# Fitting a minibinder to a C2 domain protein

How can a binder cover exposed aromatic and aliphatic side chains while satisfying the charges and backbone groups around them? That is the problem posed by this site, a patch of strands and loops on a C2 domain-containing protein from Allacma fusca.

Target sequence: MFQNIYAILALGIFCQLSTSTLAVQNITISFFAADLNGCDDLSKCDAFVELLCVTSLSDGRDCGKTKYIQDDNYPVWPEEFTFSNTTGEVLRRWQIKVLDDDVAFNDVIATVVLPFEEFVKATETQRNHKIDLGGRGSLYVTRVNSS

The starting minibinder has 94 residues: QLKKYDVKVNFIDEDKKKGVYFFMVDIKDDDGKKFTSGLIYEKEEQRITFAFEKKLYQLDIKTKEYSNLPDEEVPEDIKELLDKIEEKVKKILQ

Computed backbone of the complex, before any changes:
Amino acid sequence: MFQNIYAILALGIFCQLSTSTLAVQNITISFFAADLNGCDDLSKCDAFVELLCVTSLSDGRDCGKTKYIQDDNYPVWPEEFTFSNTTGEVLRRWQIKVLDDDVAFNDVIATVVLPFEEFVKATETQRNHKIDLGGRGSLYVTRVNSS
Amino acid sequence: QLKKYDVKVNFIDEDKKKGVYFFMVDIKDDDGKKFTSGLIYEKEEQRITFAFEKKLYQLDIKTKEYSNLPDEEVPEDIKELLDKIEEKVKKILQ
């Protein structure tokens, strides 16, 4: 009896902590990057971002892309991307590609994965999260205050 | 109608060798609406690049020239916002 009471109390506390982070998703993000490289020796990158949403309903649906910013290894993209789970679809992670716009084929600078819960936790105090692009630069993901 | 903005500029990161500095800007308009925007300061170019409300703005600090990308007229309230941001960036980097 005594040990069962402690187990029940511990489970109740643990369940409350576990469930508080899953109920609502309404988040807006934007991007900037730093020190992009490997695009061309004579020119800077013409970089843009493609965003895929990995959700409870899709292994990667199109969540939008930025326009490219010409000849800039430190681009600031003004586009914003919003995810809301009002329909019951739950975002698990973003898959983010940083690409260089080319006449024939777009080159992939990097592909990174950003879990939703890790991003929310990482941005609770400072609303920006830096991702290393494996020596090809850095990507910064901004948690935007909108609507 | 022209708006007034309150701003708080937060340092995020730097590339000292290239003289590039990254900030987050928290903005509140006079209706109480809040925004968060990315900003880059390029020390060698003396230029601020600022994303706000899905548009990209630049301020050339030397000439006090304001631009919108693509090249469109910059509203006076956005010029005032950029001036406040420049002042705070300079204070942070003193």
């Amino acid at each position: 009896m005594f040990q069962n009471i402690y187990a029940i109390l511990a489970l109740g506390i643990f369940c409350q902590l576990s469930t508080s982070t899953l109920a609502v998703q309404n988040i807006t993000i934007s991007f900037f990057a730093a020190d992009l490289n490997g695009c061309d020796d004579l020119s800077k990158c013409d970089a843009f971002v493609e965003l895929l949403c990995v959700t409870s309903l899709s292994d990667g649906r199109d969540c939008g892309k930025t326009k490219y910013i010409q000849d800039d290894n430190y681009p600031v993209w003004p586009e914003e991307f919003t995810f809301s789970n009002t329909t019951g679809e739950v975002l698990r992670r973003w898959q983010i590609k940083v690409l260089d716009d080319d006449v024939a084929f777009n080159d992939v600078i990097a592909t990174v994965v950003l879990p939703f819960e890790e991003f929310v936790k990482a941005t609770e105090t400072q609303r920006n999260h830096k991702i290393d692009l494996g020596g090809r630069g850095s990507l910064y993901v901004t948690r935007v205050n909108s609507s | 109608q022209l708006k007034k903005y309150d701003v708080k500029v937060n340092f995020i990161d730097e590339d000292k060798k290239k003289g590039v500095y990254f900030f987050m800007v928290d903005i509140k308009d006079d209706d109480g609406k809040k925004f968060t925007s990315g900003l880059i300061y390029e020390k060698e170019e003396q230029r601020i690049t600022f994303a706000f409300e899905k548009k990209l703005y630049q301020l050339d600090i030397k000439t006090k020239e304001y631009s919108n990308l693509p090249d469109e007229e910059v509203p006076e309230d956005i010029k005032e916002l950029l001036d406040k941001i420049e002042e705070k960036v300079k204070k942070i980097l003193q």

All structures here, and all verdicts on whether binding rises, falls or holds, come from computation rather than measurement. Each design mutates the template, the best binder so far, and is compared with it.

## 1. Binder positions 15 and 40

What does p.Asp15Arg/p.Ile40Leu do? It gives a far poorer predicted binder. Asp15, on the first strand, sits near the target's like-charged Asp35, making arginine look attractive, but it also hydrogen-bonds to Tyr74. Ile40 rests on target Tyr74 and Val76. The variant cannot be placed reliably, so either mutation could be responsible.

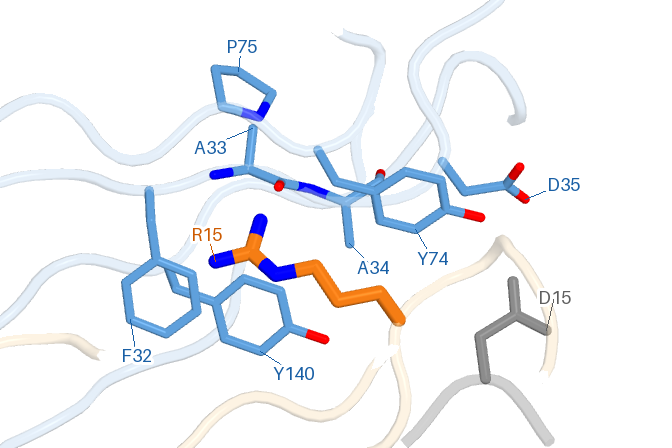
p.Asp15Arg overlaid on the earlier pose near Asp35 and Tyr74, with the old side chain gray, the new orange and target residues blue. The close-ups each come from a single predicted structure, whose polar contacts are dashed; the text counts only contacts that most of the models share.

## 2. Binder positions 40 and 55

How does p.Ile40Trp/p.Lys55Glu fare? It is predicted to destabilize the complex greatly, and no dependable pose emerges. Lys55 only grazes target Pro78, so the likelier cause is tryptophan crowding Tyr74 and Val76 from the binder's third strand.

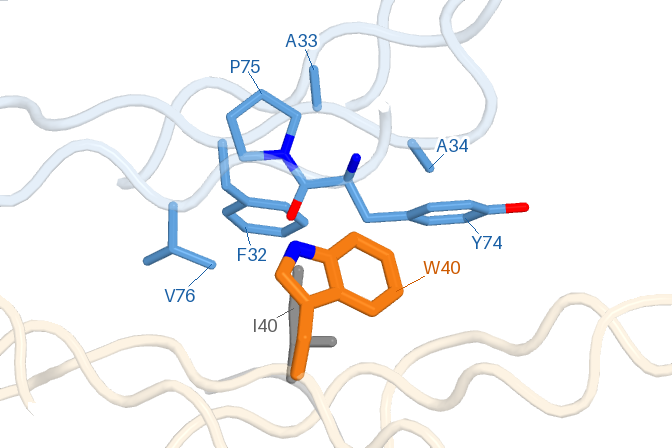
p.Ile40Trp beside target Tyr74 and Val76.

## 3. Binder positions 51 and 55

What about p.Ala51Gly/p.Lys55Ala? This is a poorer predicted binder. Ala51, on the fourth strand, lays its methyl against target Pro78, whereas glycine merely brushes Val76. Position 55 still skims Pro78. The missing methyl may outweigh a new contact between binder Thr36 and target Thr142.

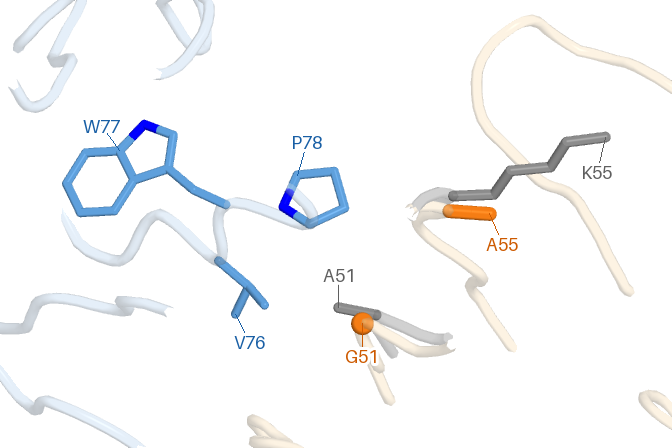
p.Ala51Gly/p.Lys55Ala near target Val76 and Pro78.

## 4. Binder positions 26 and 54

Where does p.Asp26Arg/p.Lys54Leu lead? To a much poorer predicted binder, with uncertain placement. Asp26 forms a salt bridge with target Arg127, which another arginine might repel. Lys54, in a loop, hardly reaches target Pro78 and Glu80.

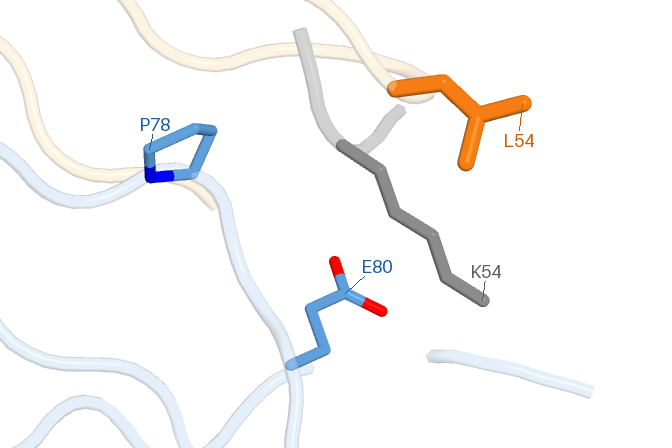
p.Lys54Leu overlaid on the earlier pose near target Pro78 and Glu80.

## 5. Binder positions 13 and 24

What follows from p.Asp13Met/p.Met24Phe? Severe predicted destabilization, with no trustworthy pose. Asp13 pairs with target Lys130 and hydrogen-bonds to Tyr140, roles methionine cannot fill. A rigid ring may also fit badly where flexible Met24 lies on target Asn128 and Thr142.

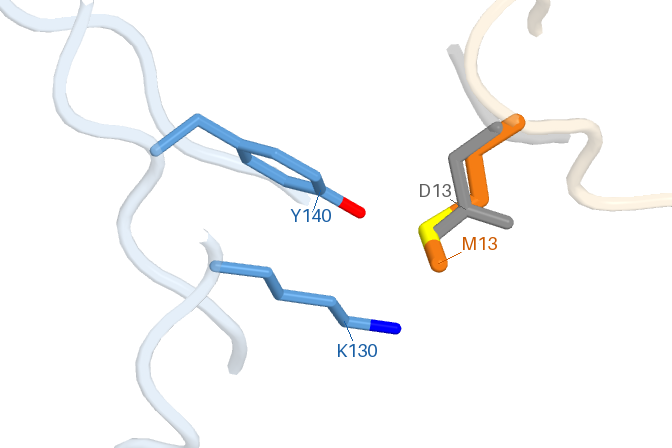
p.Asp13Met overlaid on the earlier pose beside target Lys130 and Tyr140.

## 6. Binder positions 36 and 53

How does p.Thr36Asn/p.Glu53Lys compare? It is a better predicted binder and becomes the template. On the third strand, Thr36 hydrogen-bonds to target Arg127; asparagine instead bonds to the backbone of Arg143 and Asn145, keeping contact with Val144. Binder Ile40 gains target Phe32, while the Asp26 salt bridge disappears. Position 53 makes no lasting contact either way, so the backbone bonds are the likelier, though unproven, explanation.

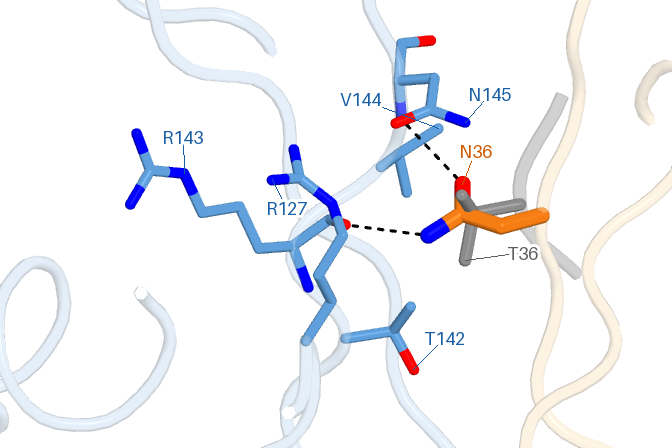
p.Thr36Asn among target Arg127, Arg143, Val144 and Asn145.

## 7. Binder positions 18 and 22

What happens with p.Lys18Trp/p.Phe22Tyr? Predicted binding falls steeply, and the pose becomes unreliable. Lys18 leans on target Tyr74 from a loop, while Phe22, on the second strand, nestles against Phe32, Ala34 and Tyr74. That greasy spot may reject a hydroxyl, or tryptophan may be too bulky.

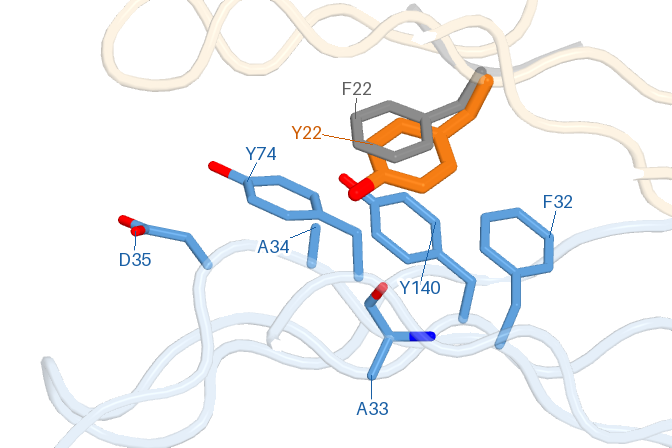
p.Phe22Tyr overlaid on the earlier pose near target Phe32, Ala34 and Tyr74.

## 8. Binder positions 18 and 49

And p.Lys18Ile/p.Thr49Phe? The pair is predicted to destabilize the complex strongly, leaving its geometry unresolved. Isoleucine lacks lysine's reach and charge beside target Tyr74, and phenylalanine may overfill the space where Thr49 meets target Val76.

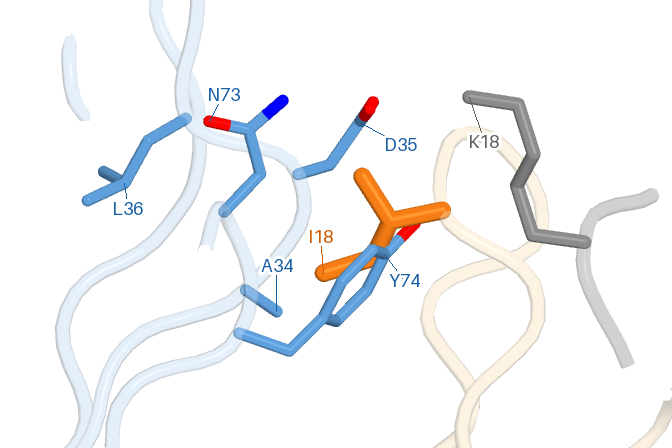
p.Lys18Ile overlaid on the earlier pose near target Asp35 and Tyr74.

## 9. Binder positions 34 and 36

What comes of p.Lys34Leu/p.Asn36Thr? A poorer predicted binder. Position 34 keeps its backbone hydrogen bond with target Ser147. Threonine regains target Arg127 and holds the Asn145 backbone, but loses that of Arg143, and binder Ile40 leaves Phe32. This supports asparagine at 36, although Leu34 may contribute.

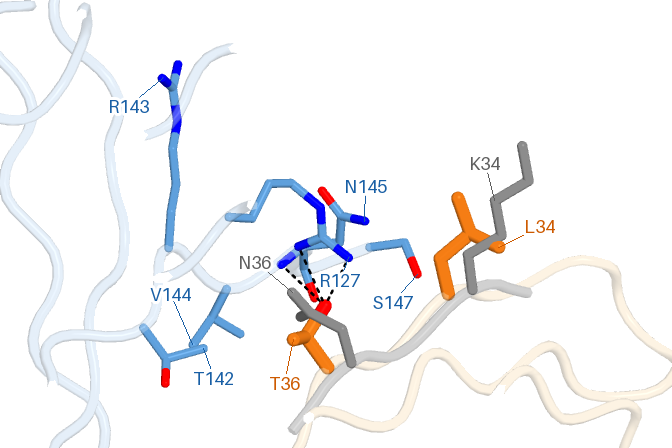
p.Lys34Leu/p.Asn36Thr near target Arg127, Arg143, Asn145 and Ser147.

## 10. Binder positions 13 and 22

How does the target receive p.Asp13Thr/p.Phe22Asp? The design is a far poorer predicted binder without a credible pose. Threonine cannot form a salt bridge with target Lys130, and aspartate puts a charge against nonpolar Phe32 and Ala34. Both are plausible costs.

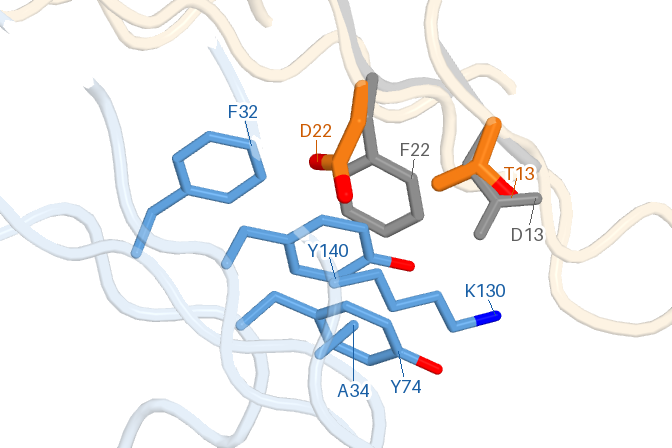
p.Asp13Thr/p.Phe22Asp overlaid on the earlier pose near target Phe32, Tyr74, Lys130 and Tyr140.

## 11. Binder positions 12 and 56

What is the effect of p.Ile12Ala/p.Leu56Val? A large predicted destabilization, with no settled arrangement. Ile12 covers target Asn128 and Tyr140, and Leu56, on the fifth strand, covers Val76. Shortening both probably leaves gaps.

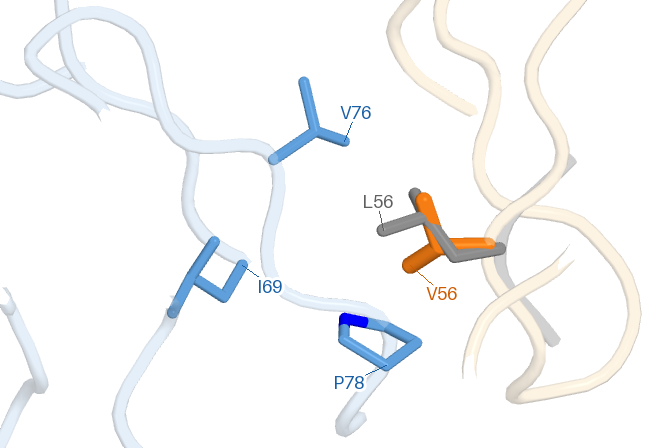
p.Leu56Val near target Ile69, Val76 and Pro78.

## 12. Binder positions 11 and 51

Does p.Phe11Leu/p.Ala51Leu help or hurt? It makes a much poorer predicted binder, whose position is unclear. Phe11 scarcely meets target Gln126, so suspicion falls on leucine occupying alanine's small space against Pro78.

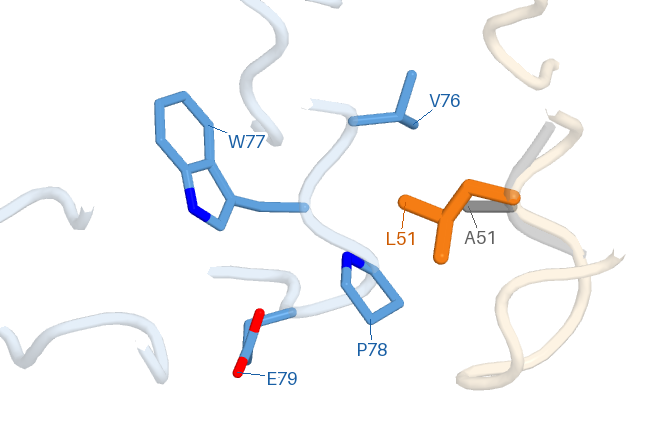
p.Ala51Leu overlaid on the earlier pose near target Val76 and Pro78.

## 13. Binder positions 51 and 54

What does p.Ala51Tyr/p.Lys54Arg bring? It is predicted to destabilize the complex sharply and yields no convincing pose. Arginine preserves the charge of Lys54, which now rests on target Glu80. Tyrosine is the more drastic replacement and may collide with Pro78.

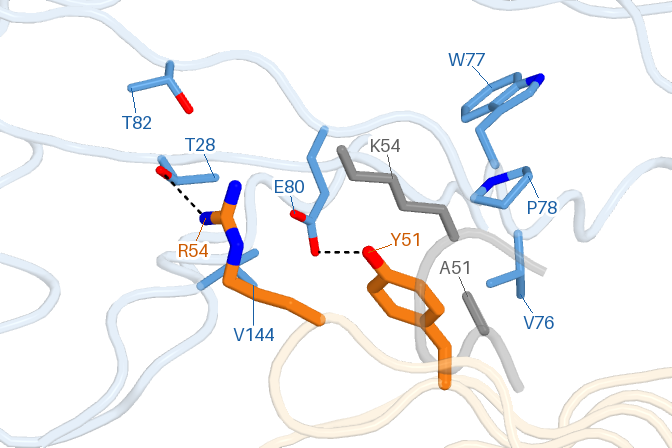
p.Ala51Tyr/p.Lys54Arg near target Pro78 and Glu80.

## 14. Binder positions 40 and 51

How about p.Ile40Val/p.Ala51Met? This is a far poorer predicted binder, with doubtful placement. Valine removes a carbon from the contact with target Phe32, Tyr74 and Val76, while methionine adds length against Pro78. One may underfill and the other overfill.

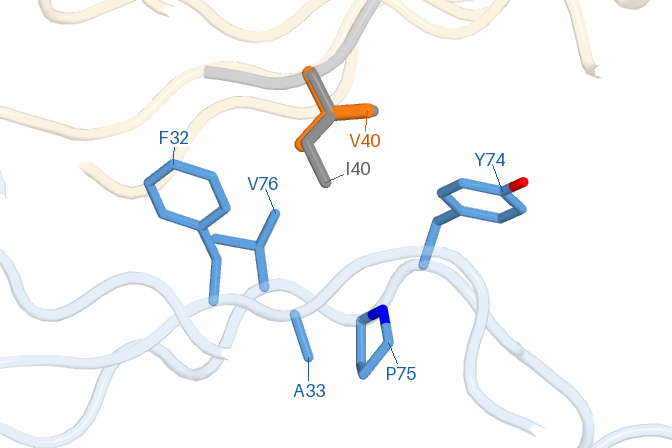
p.Ile40Val overlaid on the earlier pose near target Phe32, Tyr74 and Val76.

## 15. Binder positions 49 and 54

What does p.Thr49Ser/p.Lys54Gly change? It is predicted to stabilize the complex and becomes the template. Serine keeps threonine's contact with target Val76, while glycine gives up Glu80 and just brushes Pro78. Binder Arg47 gains a salt bridge with target Asp72, and Lys18 comes off Tyr74. Smaller side chains may let the binder settle differently, but neither mutation is tested alone.

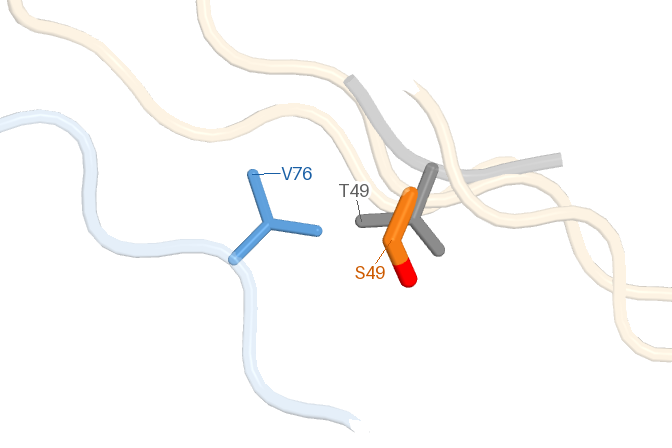
p.Thr49Ser beside target Val76.

## 16. Binder positions 51 and 69

Where does p.Ala51Met/p.Leu69Phe land? It is a much poorer predicted binder, lacking a dependable pose. Leu69 lies in a loop with no persistent target contact, which again suggests crowding at position 51, against target Pro78.

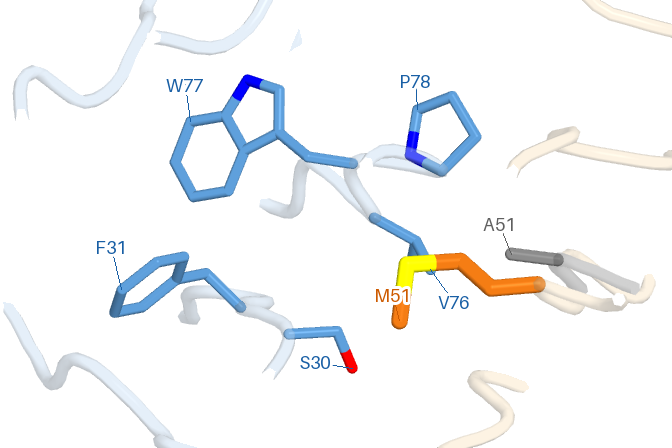
p.Ala51Met near target Val76, Trp77 and Pro78.

## 17. Binder positions 12 and 35

What results from p.Ile12Glu/p.Phe35His? Strong predicted destabilization. Ile12 now packs against target Phe32 and Asn128, whereas glutamate only skims Gln126 and Asn128. Phe35 grazes target Asn145; histidine hydrogen-bonds to Ser146, and binder Lys34 gains a backbone bond with Ser147. Those gains apparently cannot offset the lost packing, including Ser49 on target Val76, and the broken bridge from Arg47 to target Asp72.

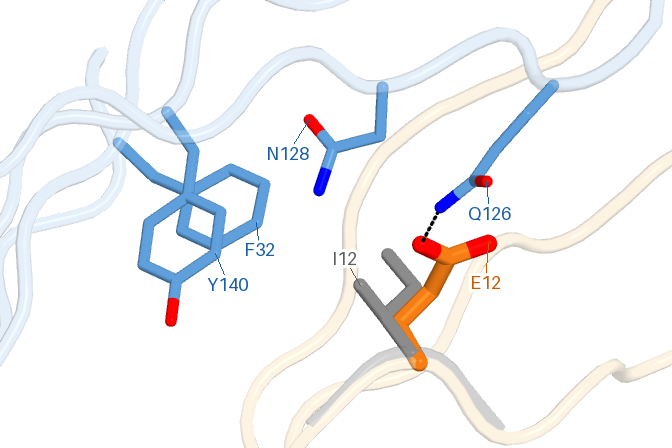
p.Ile12Glu near target Phe32, Gln126 and Asn128.

## 18. Binder positions 35 and 54

How does p.Phe35Leu/p.Gly54Lys perform? It is a far poorer predicted binder. Leucine, like phenylalanine, makes only glancing contact around target Asn145. Lysine returns to target Glu80, and binder Ser49 loses Val76. These modest shifts do not explain so large a drop.

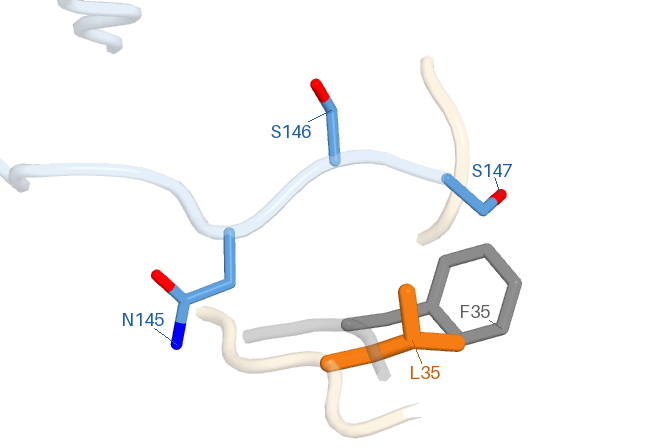
p.Phe35Leu beside target Asn145, Ser146 and Ser147.

## What the target wants

The best binder overall is design 15, carrying p.Thr36Asn/p.Thr49Ser/p.Glu53Lys/p.Lys54Gly. It is a far better predicted binder than the start, with a confidently modelled interface.

Final sequence: QLKKYDVKVNFIDEDKKKGVYFFMVDIKDDDGKKFNSGLIYEKEEQRISFAFKGKLYQLDIKTKEYSNLPDEEVPEDIKELLDKIEEKVKKILQ

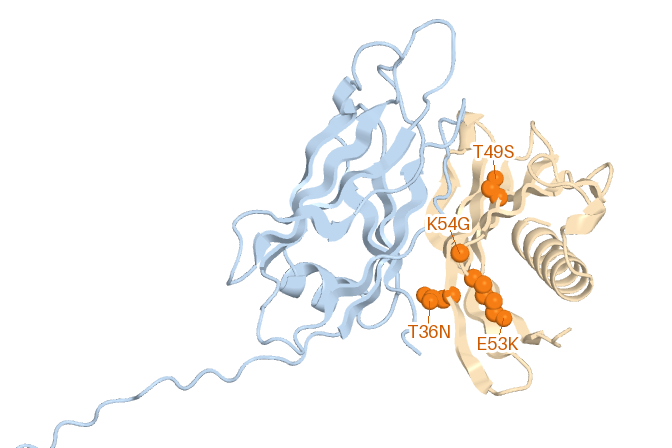
The final complex, with the target pale blue, the binder pale orange and side chains that differ from the start as orange spheres.

The predictions favor a closely fitted nonpolar center: binder Ile12, Val20, Phe22, Ile40 and Leu56 across target Phe32, Tyr74 and Val76, with Met24 on Asn128 and Thr142. Beside target Val76 and Pro78 they favor small residues, namely Ser49, Ala51 and Gly54.

Around that center, they favor matched polar partners: binder Asp13 with target Lys130 and Tyr140, Asp15 with Tyr74, Lys18 with Asp35, Arg47 with Asp72, and Asn36 with the backbone of Arg143 and Asn145.

They argue against enlarging Ala51 or removing its methyl, reshaping Ile40, adding polarity at 12 or 22, and removing the charge at 13. Because every design changes two residues, these preferences for individual positions remain inferences.